The surface that this nanobody covers runs from a helix rich in charged side chains, across adjoining strands, to a loop bearing an exposed isoleucine. It belongs to an AbrB/MazE/SpoVT family DNA-binding domain-containing protein from Ignisphaera. All structures and outcomes described here are computational predictions, not measurements.

The target sequence is: MVRYTMYRRVLEKLGLKQLDVYRYKDRDIIRALRIQDGKVLVIDLPKHREEMNIEEFANYVRSRISR

The starting nanobody is: QVQLVESGGGLVQAGGSLRLSCAASGFTFSDYMMGWYRQAPGKQRELVAAIFHRNEPVFGDSVKGRFTISRGNAKNTVYLQMNSLSVEDTAVYYCARPPDRPGSGGAEFGDFYWGQGTQVTVSS

This is the structural model for those sequences.
């Protein structure tokens, strides 16, 4: 069983409260609250969370929230 | 009903310290993240510090290294320790509980639960 807690913790370290994860056939989409400004962000991953290591996931999310 | 009550604000000289407390009621405190935000005159409300239910802290850029945040789950209380205060820290400080399920759409603090605020004034 994949432990998704580690991905949630990465989001939290980036100031994101995970709200929902929508699991599609080939990827996950994450809805998250950015606590700095209260904005809800939609993070469209290129694949499922478990197909990324933690460093890859963190870098991808960081690049998407800086736009 | 959710209630958040701040205390510990006041007047302090630059370089000084203050400790703010927020007593929470009306919900299972240990299950929720909590935060401190502040609003200075003429400015928008900004993040000071937040703490997840697992005690992971997050800080706003302007206070990093000077402030700490903690929670006492047995006392339903979140604390903000403010050190090395400067005039730029003068603001109303608000305790907040961010939403579990914010409404769809725009960026807003409207889905947050807020306390009444406590004034912190730093004199030079």
């Amino acid at each position: 069983m994949v432990r998704y807690t580690m991905y949630r913790r990465v989001l939290e370290k980036l100031g994101l409260k995970q709200l929902d994860v929508y699991r599609y056939k080939d990827r996950d989409i994450i809805r998250a609250l950015r606590i700095q400004d209260g904005k809800v962000l939609v993070i469209d991953l290129p694949k499922h969370r478990e197909e990324m290591n933690i460093e890859e996931f963190a870098n991808y999310v960081r690049s998407r929230i800086s736009r | 009903q959710v209630q958040l009550v701040e205390s510990g604000g006041g007047l302090v000289q630059a370089g000084g310290s203050l400790r703010l407390s927020c007593a929470a009621s009306g919900f299972t405190f240990s299950d929720y993240m909590m935060g401190w935000y502040r609003q200075a005159p003429g400015k928008q409300r900004e993040l000071v510090a937040a703490i997840f239910h697992r005690n992971e802290p997050v800080f706003g850029d302007s206070v990093k290294g000077r402030f700490t945040i903690s929670r006492g789950n047995a006392k339903n209380t979140v604390y903000l320790q403010m050190n090395s205060l400067s005039v730029e820290d003068t603001a109303v400080y608000y305790c907040a509980r961010p939403p579990d399920r914010p409404g769809s759409g725009g960026a807003e603090f409207g889905d947050f639960y807020w306390g009444q605020g406590t004034q912190v004034t730093v004199s030079s």

Numbering is sequential along each chain and follows no antibody scheme. Initially, the binder's CDR2 lies against the helix, CDR1 and the framework meet target Ile35, and CDR3 reaches across the strands to target Gly38.

If D100I is introduced into the starting design, binding is predicted to weaken greatly. Asp100 in CDR3 forms a salt bridge with target Lys17. Isoleucine cannot pair with that charge, which may explain why the mutant has no reliable placement on the target.

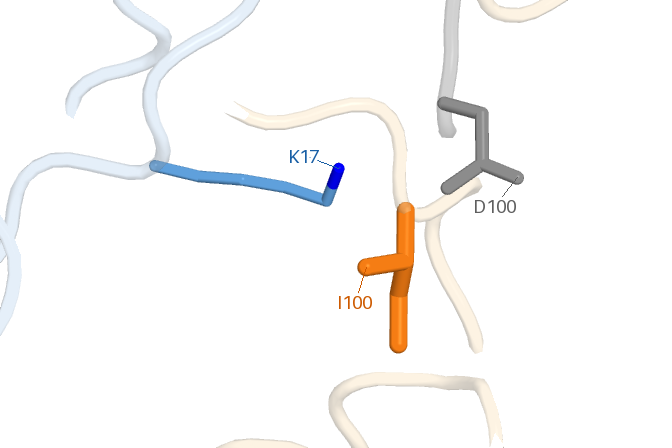
D100I on the earlier pose beside target Lys17, with the old side chain gray, the new one orange and the target blue. Here and below, any dashes link polar atoms that lie close in one sampled model; only those that persist from model to model count as bonds in the text.

Together, M33L and F112H likely disfavor complex formation, by a large computed margin. Met33 in CDR1 rests against target Lys17 and Ile35, and Phe112 in CDR3 against Leu33 and Gly38. A branched leucine or a more polar histidine could disturb this packing, but the mutant's position is uncertain and the two effects cannot be separated.

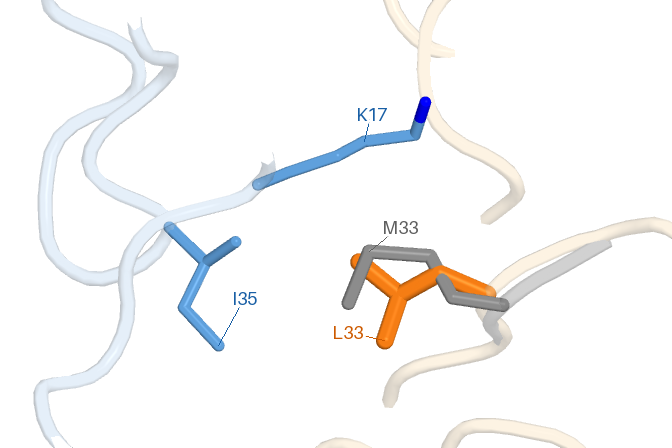
M33L on the earlier pose, with target Lys17 and Ile35.

For the mutant carrying P99Q and F109R, the prediction is much poorer binding. In CDR3, Pro99 contacts target Leu33, while Phe109 lies over Asp37 and Gly38. No dependable complex emerges, and the loss of either the proline's rigidity or the aromatic face could be responsible.

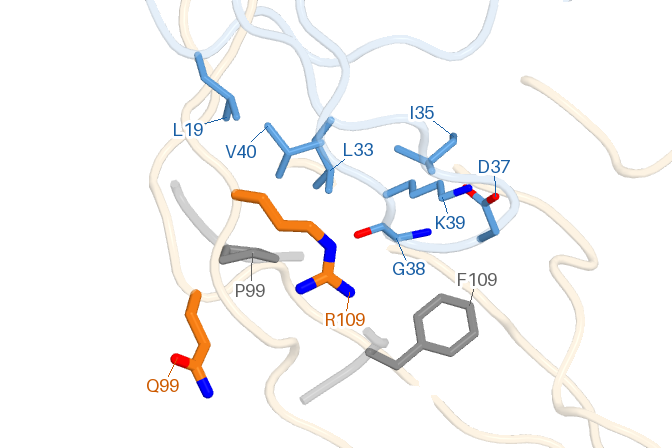
P99Q and F109R on the earlier pose, near target Leu33, Asp37 and Gly38.

With F52I, the modelled association seems to deteriorate sharply. Phe52 in CDR2 sits against target Glu12 and Lys17, whose carbon stems offer a surface for a flat ring. The shorter, branched isoleucine probably cannot span them, although its contacts remain unresolved.

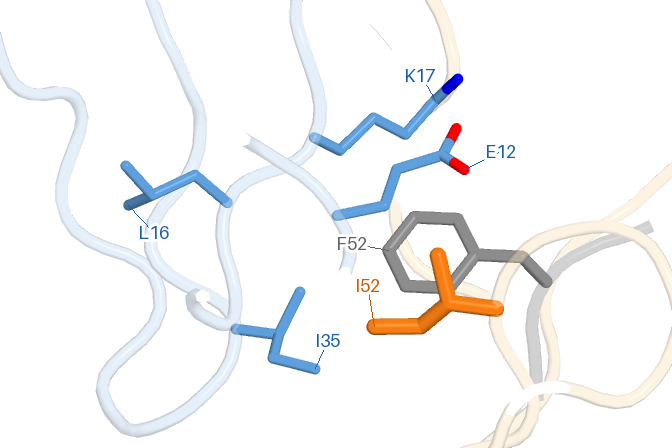
F52I with target Glu12, Leu16, Lys17 and Ile35.

The net result of P98M with E108Y is far weaker predicted binding. Both CDR3 residues are peripheral, with Pro98 grazing target Leu33 and Glu108 grazing Asp37 and Gly38. Such light contacts do not explain the loss, and the mutant cannot be placed with confidence.

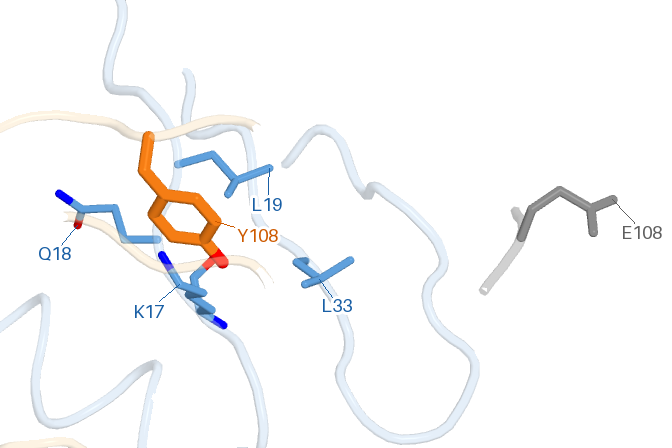
E108Y on the earlier pose, with target Lys17, Gln18, Leu19 and Leu33.

A107L, applied to the starting design, is expected to yield a looser binder. Ala107 in CDR3 only brushes target Gly38 and Lys39. Leucine adds hydrophobic bulk but gives no well-defined complex, leaving the cause unclear.

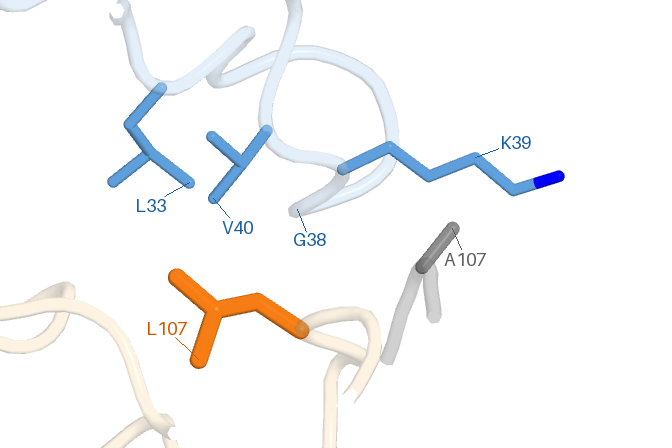
A107L with target Leu33, Gly38, Lys39 and Val40.

If F52H is introduced, predicted binding falls steeply. Histidine keeps a flat ring at the position facing target Glu12 and Lys17, yet no convincing arrangement results. Its ring is smaller and more polar than that of phenylalanine, which suggests that flatness alone is insufficient.

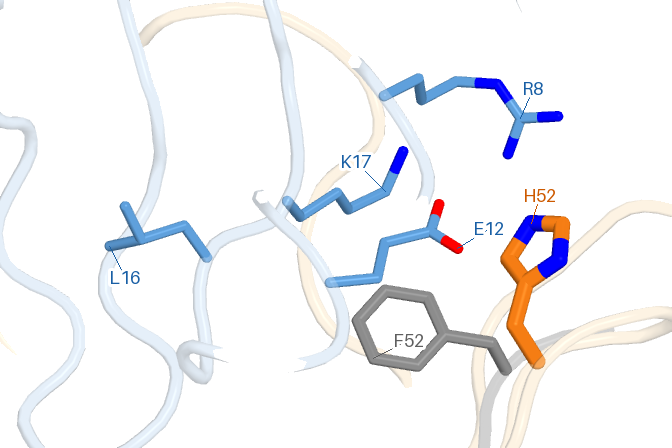
F52H with target Arg8, Glu12, Leu16 and Lys17.

E56Y likely leaves complex formation about the same in the model. Glu56 in CDR2 leans on target Lys13, whereas tyrosine makes only a glancing contact with Glu12. The position appears tolerant, but the edit brings no advantage and is not retained.

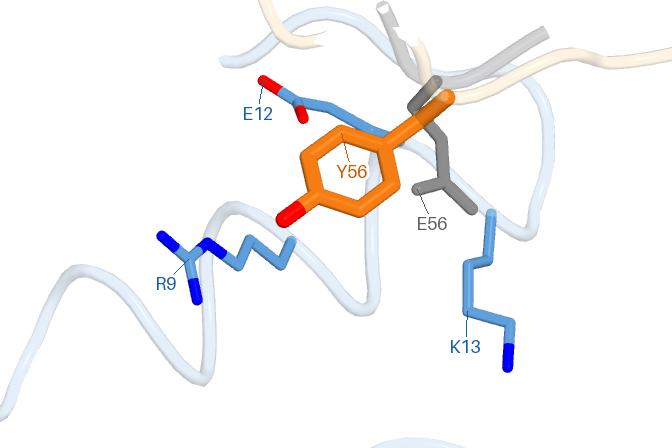
E56Y with target Arg9, Glu12 and Lys13.

As for the A50V mutant, it is predicted to bind less well. Ala50 in CDR2 just reaches target Ile35, which binder Met33, Leu47 and Val58 already surround. Two extra methyl groups may crowd this cluster, though the mutant's structure is too uncertain to show it.

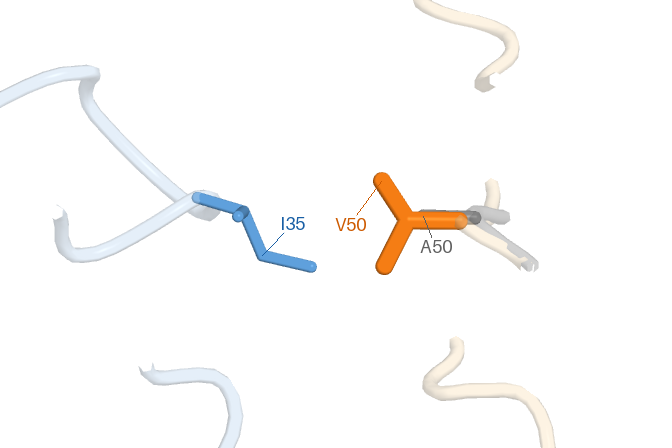
A50V on the earlier pose, with target Ile35.

With D100R, the computed association seems to weaken. A positive side chain replaces the acidic partner of target Lys17, and the binder loses its defined position. Repulsion is plausible, but charge does not explain why arginine costs less than isoleucine.

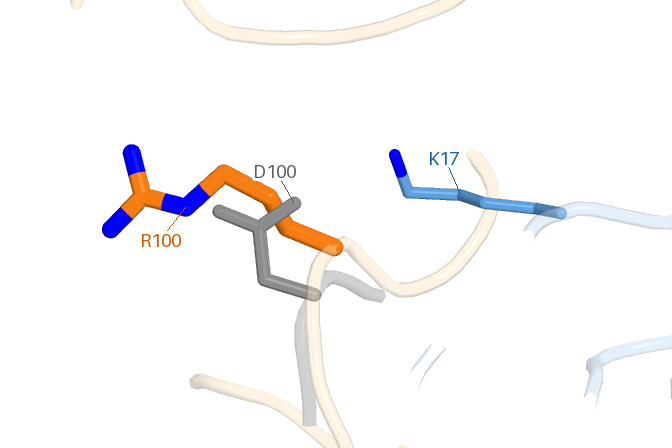
D100R with target Lys17.

The overall prediction for R101P is much poorer binding. Arg101 in CDR3 forms a salt bridge with target Asp20. Proline removes the charge and constrains the backbone, and either change could account for the absence of a credible complex.

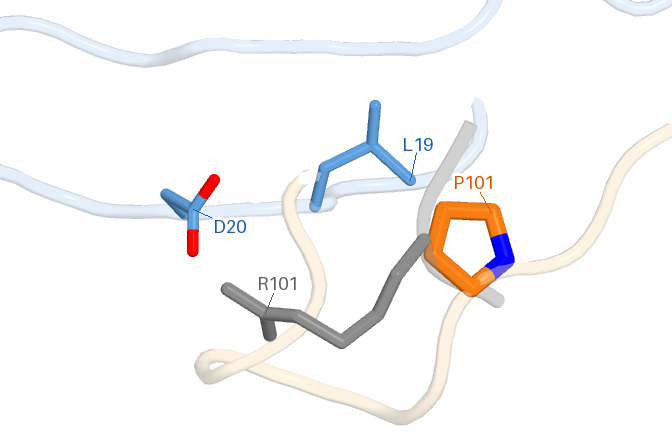
R101P with target Leu19 and Asp20.

F109Y, applied to the starting design, yields a binder predicted to be tighter. Tyrosine preserves the ring's contacts with target Asp37 and Gly38 and extends them to Lys39. Binder Glu108 and Gly110 gain backbone-to-backbone hydrogen bonds with target Val40 and Gly38, respectively, and Arg54 in CDR2 gains a salt bridge with target Glu12. The added hydroxyl may suit this polar edge and help CDR3 settle along it. This mutant becomes the best design so far.

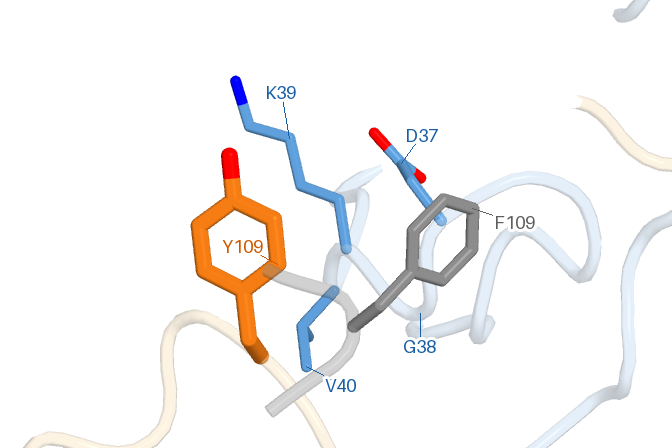
F109Y with target Asp37 through Val40, the old binder laid onto the new pose.

If D100E is added to that design, binding is expected to weaken. Here binder Asp100 simply rests against target Lys17, while the longer glutamate forms a salt bridge with it. This apparently favorable contact does not explain the outcome, and the edit is set aside.

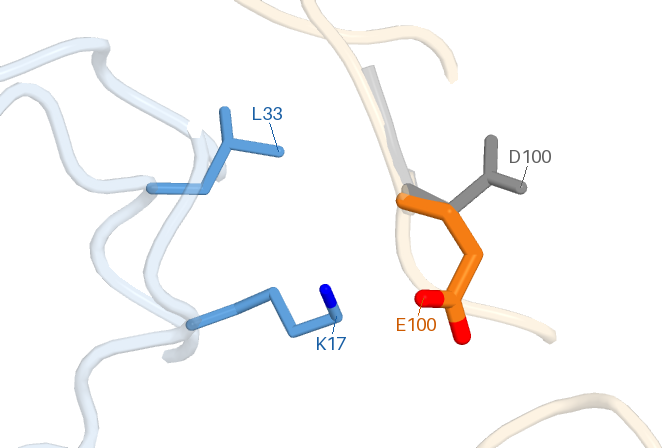
D100E with target Lys17 and Leu33.

F52I combined with G110D likely disfavors complex formation, and the predicted loss is large. Binder Phe52 now touches target Ile35 as well as Glu12 and Lys17, and binder Gly110 hydrogen-bonds to the backbone of Gly38. The mutant has no trustworthy placement. Aspartate might strain the loop, but the earlier result for F52I suggests that this edit could suffice.

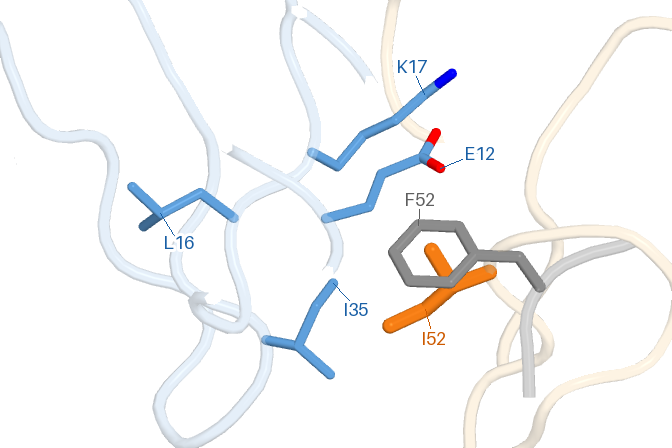
F52I with target Glu12, Leu16, Lys17 and Ile35.

For the mutant pairing D100E with A107W, the prediction is much stronger binding. Glu100 again forms a salt bridge with target Lys17. Whereas Ala107 scarcely reaches target Val40, tryptophan covers Leu33, Ile35 and Gly38, and its backbone hydrogen-bonds to that of Gly38. The binder shifts, bringing its Phe52, Glu56 and Val58 against target Leu16, Glu12 and Ile35, respectively. In exchange, binder Met33 leaves Lys17, and binder Tyr37 and Glu108 lose their hydrogen bonds to the target backbone.

Since D100E alone is unfavorable, the gain points to Trp107, whose broad ring probably buries the hydrophobic patch. Whether it needs Glu100 is untested. Both edits join F109Y in the best design so far.

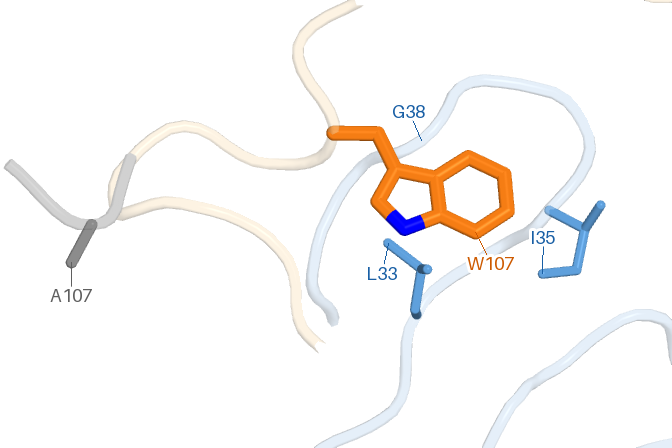
A107W with target Leu33, Ile35 and Gly38, the old binder laid onto the new pose.

With F52L, the predicted association of this new design seems to deteriorate. Phe52 spans target Glu12, Leu16, Lys17 and Ile35, whereas leucine retains only Glu12 and Ile35. Binder Met33 regains contact with Lys17, but apparently cannot compensate for the missing ring.

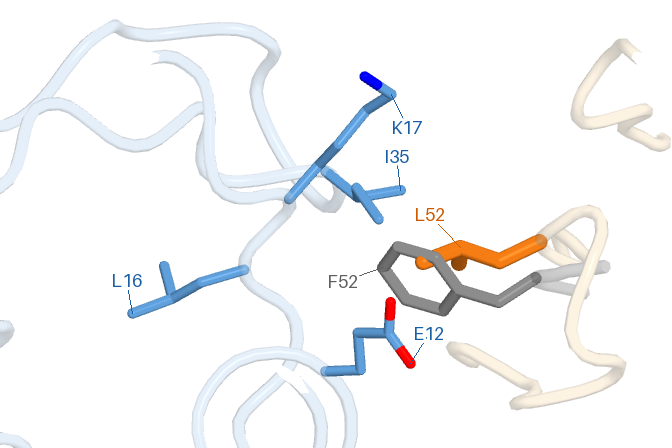
F52L with target Glu12, Leu16, Lys17 and Ile35.

On balance, E56D leaves predicted binding essentially unaffected. Aspartate keeps the packing and salt bridge that Glu56 now makes with target Lys13, although it ceases to pack against Glu12 and sits near that residue's like charge. The position again appears tolerant, and Glu56 stays.

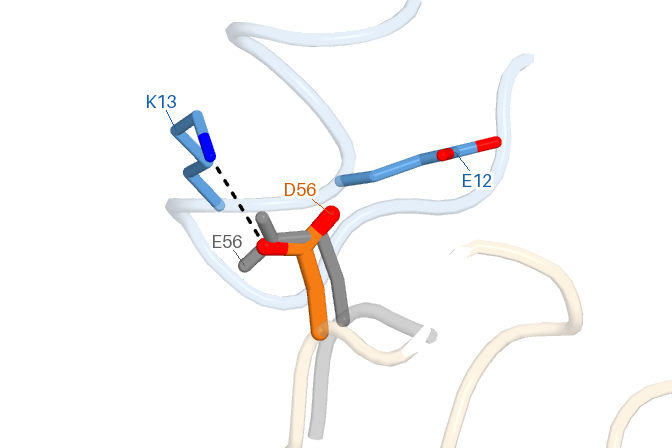
E56D with target Glu12 and Lys13.

F52I, applied to the best design so far, yields a far looser binder in the model. Like leucine, isoleucine keeps target Glu12 and Ile35 but loses Leu16 and Lys17. Binder Met33 and Glu100 gain contacts with Lys17, but the salt bridges from binder Arg54 to Glu12 and from binder Glu56 to Lys13 disappear. This wider disruption along the helix may explain why isoleucine fares worse than leucine.

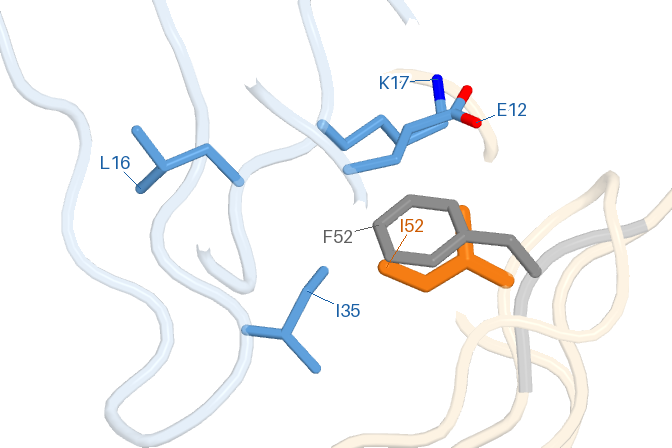
F52I with target Glu12, Leu16, Lys17 and Ile35.

If F52I and W107A are introduced together, binding is predicted to weaken severely. The edits remove both rings bordering target Ile35, one extending toward Lys17 and the other toward Leu33, and no reliable complex remains. Because F52I is already very costly alone, the share due to W107A is unknown.

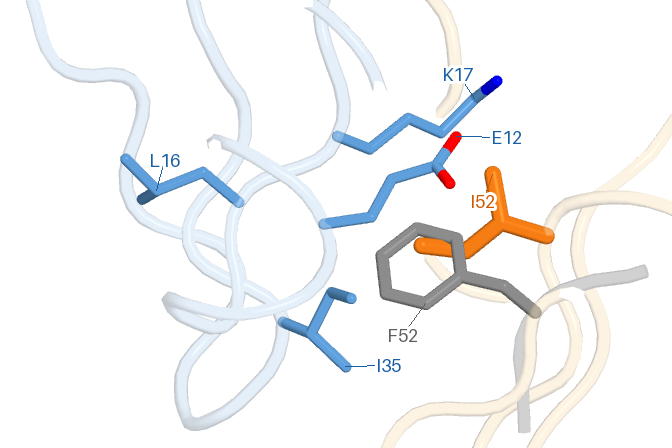
F52I with target Glu12, Leu16, Lys17 and Ile35.

The best design overall carries D100E, A107W and F109Y. Its predicted binding is far better than that of the start, and its interface is modelled with moderate confidence.

Its sequence is: QVQLVESGGGLVQAGGSLRLSCAASGFTFSDYMMGWYRQAPGKQRELVAAIFHRNEPVFGDSVKGRFTISRGNAKNTVYLQMNSLSVEDTAVYYCARPPERPGSGGWEYGDFYWGQGTQVTVSS

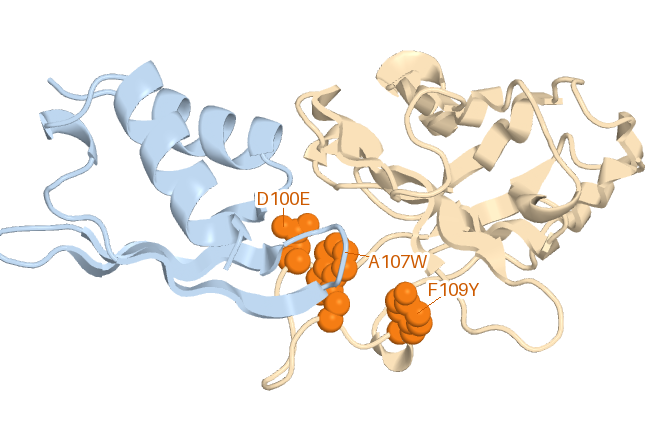
The final complex, with the target pale blue, the binder pale orange and side chains that differ from the start as orange spheres.

The predictions favor a binder that places two large aromatic side chains around target Ile35: phenylalanine at position 52, reaching Glu12, Leu16 and Lys17, and tryptophan at 107, covering Leu33 and Gly38. Binder Met33, Leu47 and Val58 complete the cluster, while Pro102 lies against target Leu19, Leu33 and Val40. Tyrosine is preferred to phenylalanine at binder position 109 before the shift, although it is not a principal contact afterward.

Complementary charges surround this core, pairing binder Arg54, Glu56, Glu100 and Arg101 with target Glu12, Lys13, Lys17 and Asp20, respectively. Position 56 tolerates change, whereas position 100 favors an acid, with glutamate coming out ahead only alongside Trp107. The predictions argue against aliphatic residues or histidine at 52, isoleucine or arginine at 100, proline at 101 and valine at 50. Leucine at 107 is also unfavorable in the starting design, which suggests that this surface rewards the shape of a side chain as well as its hydrophobicity.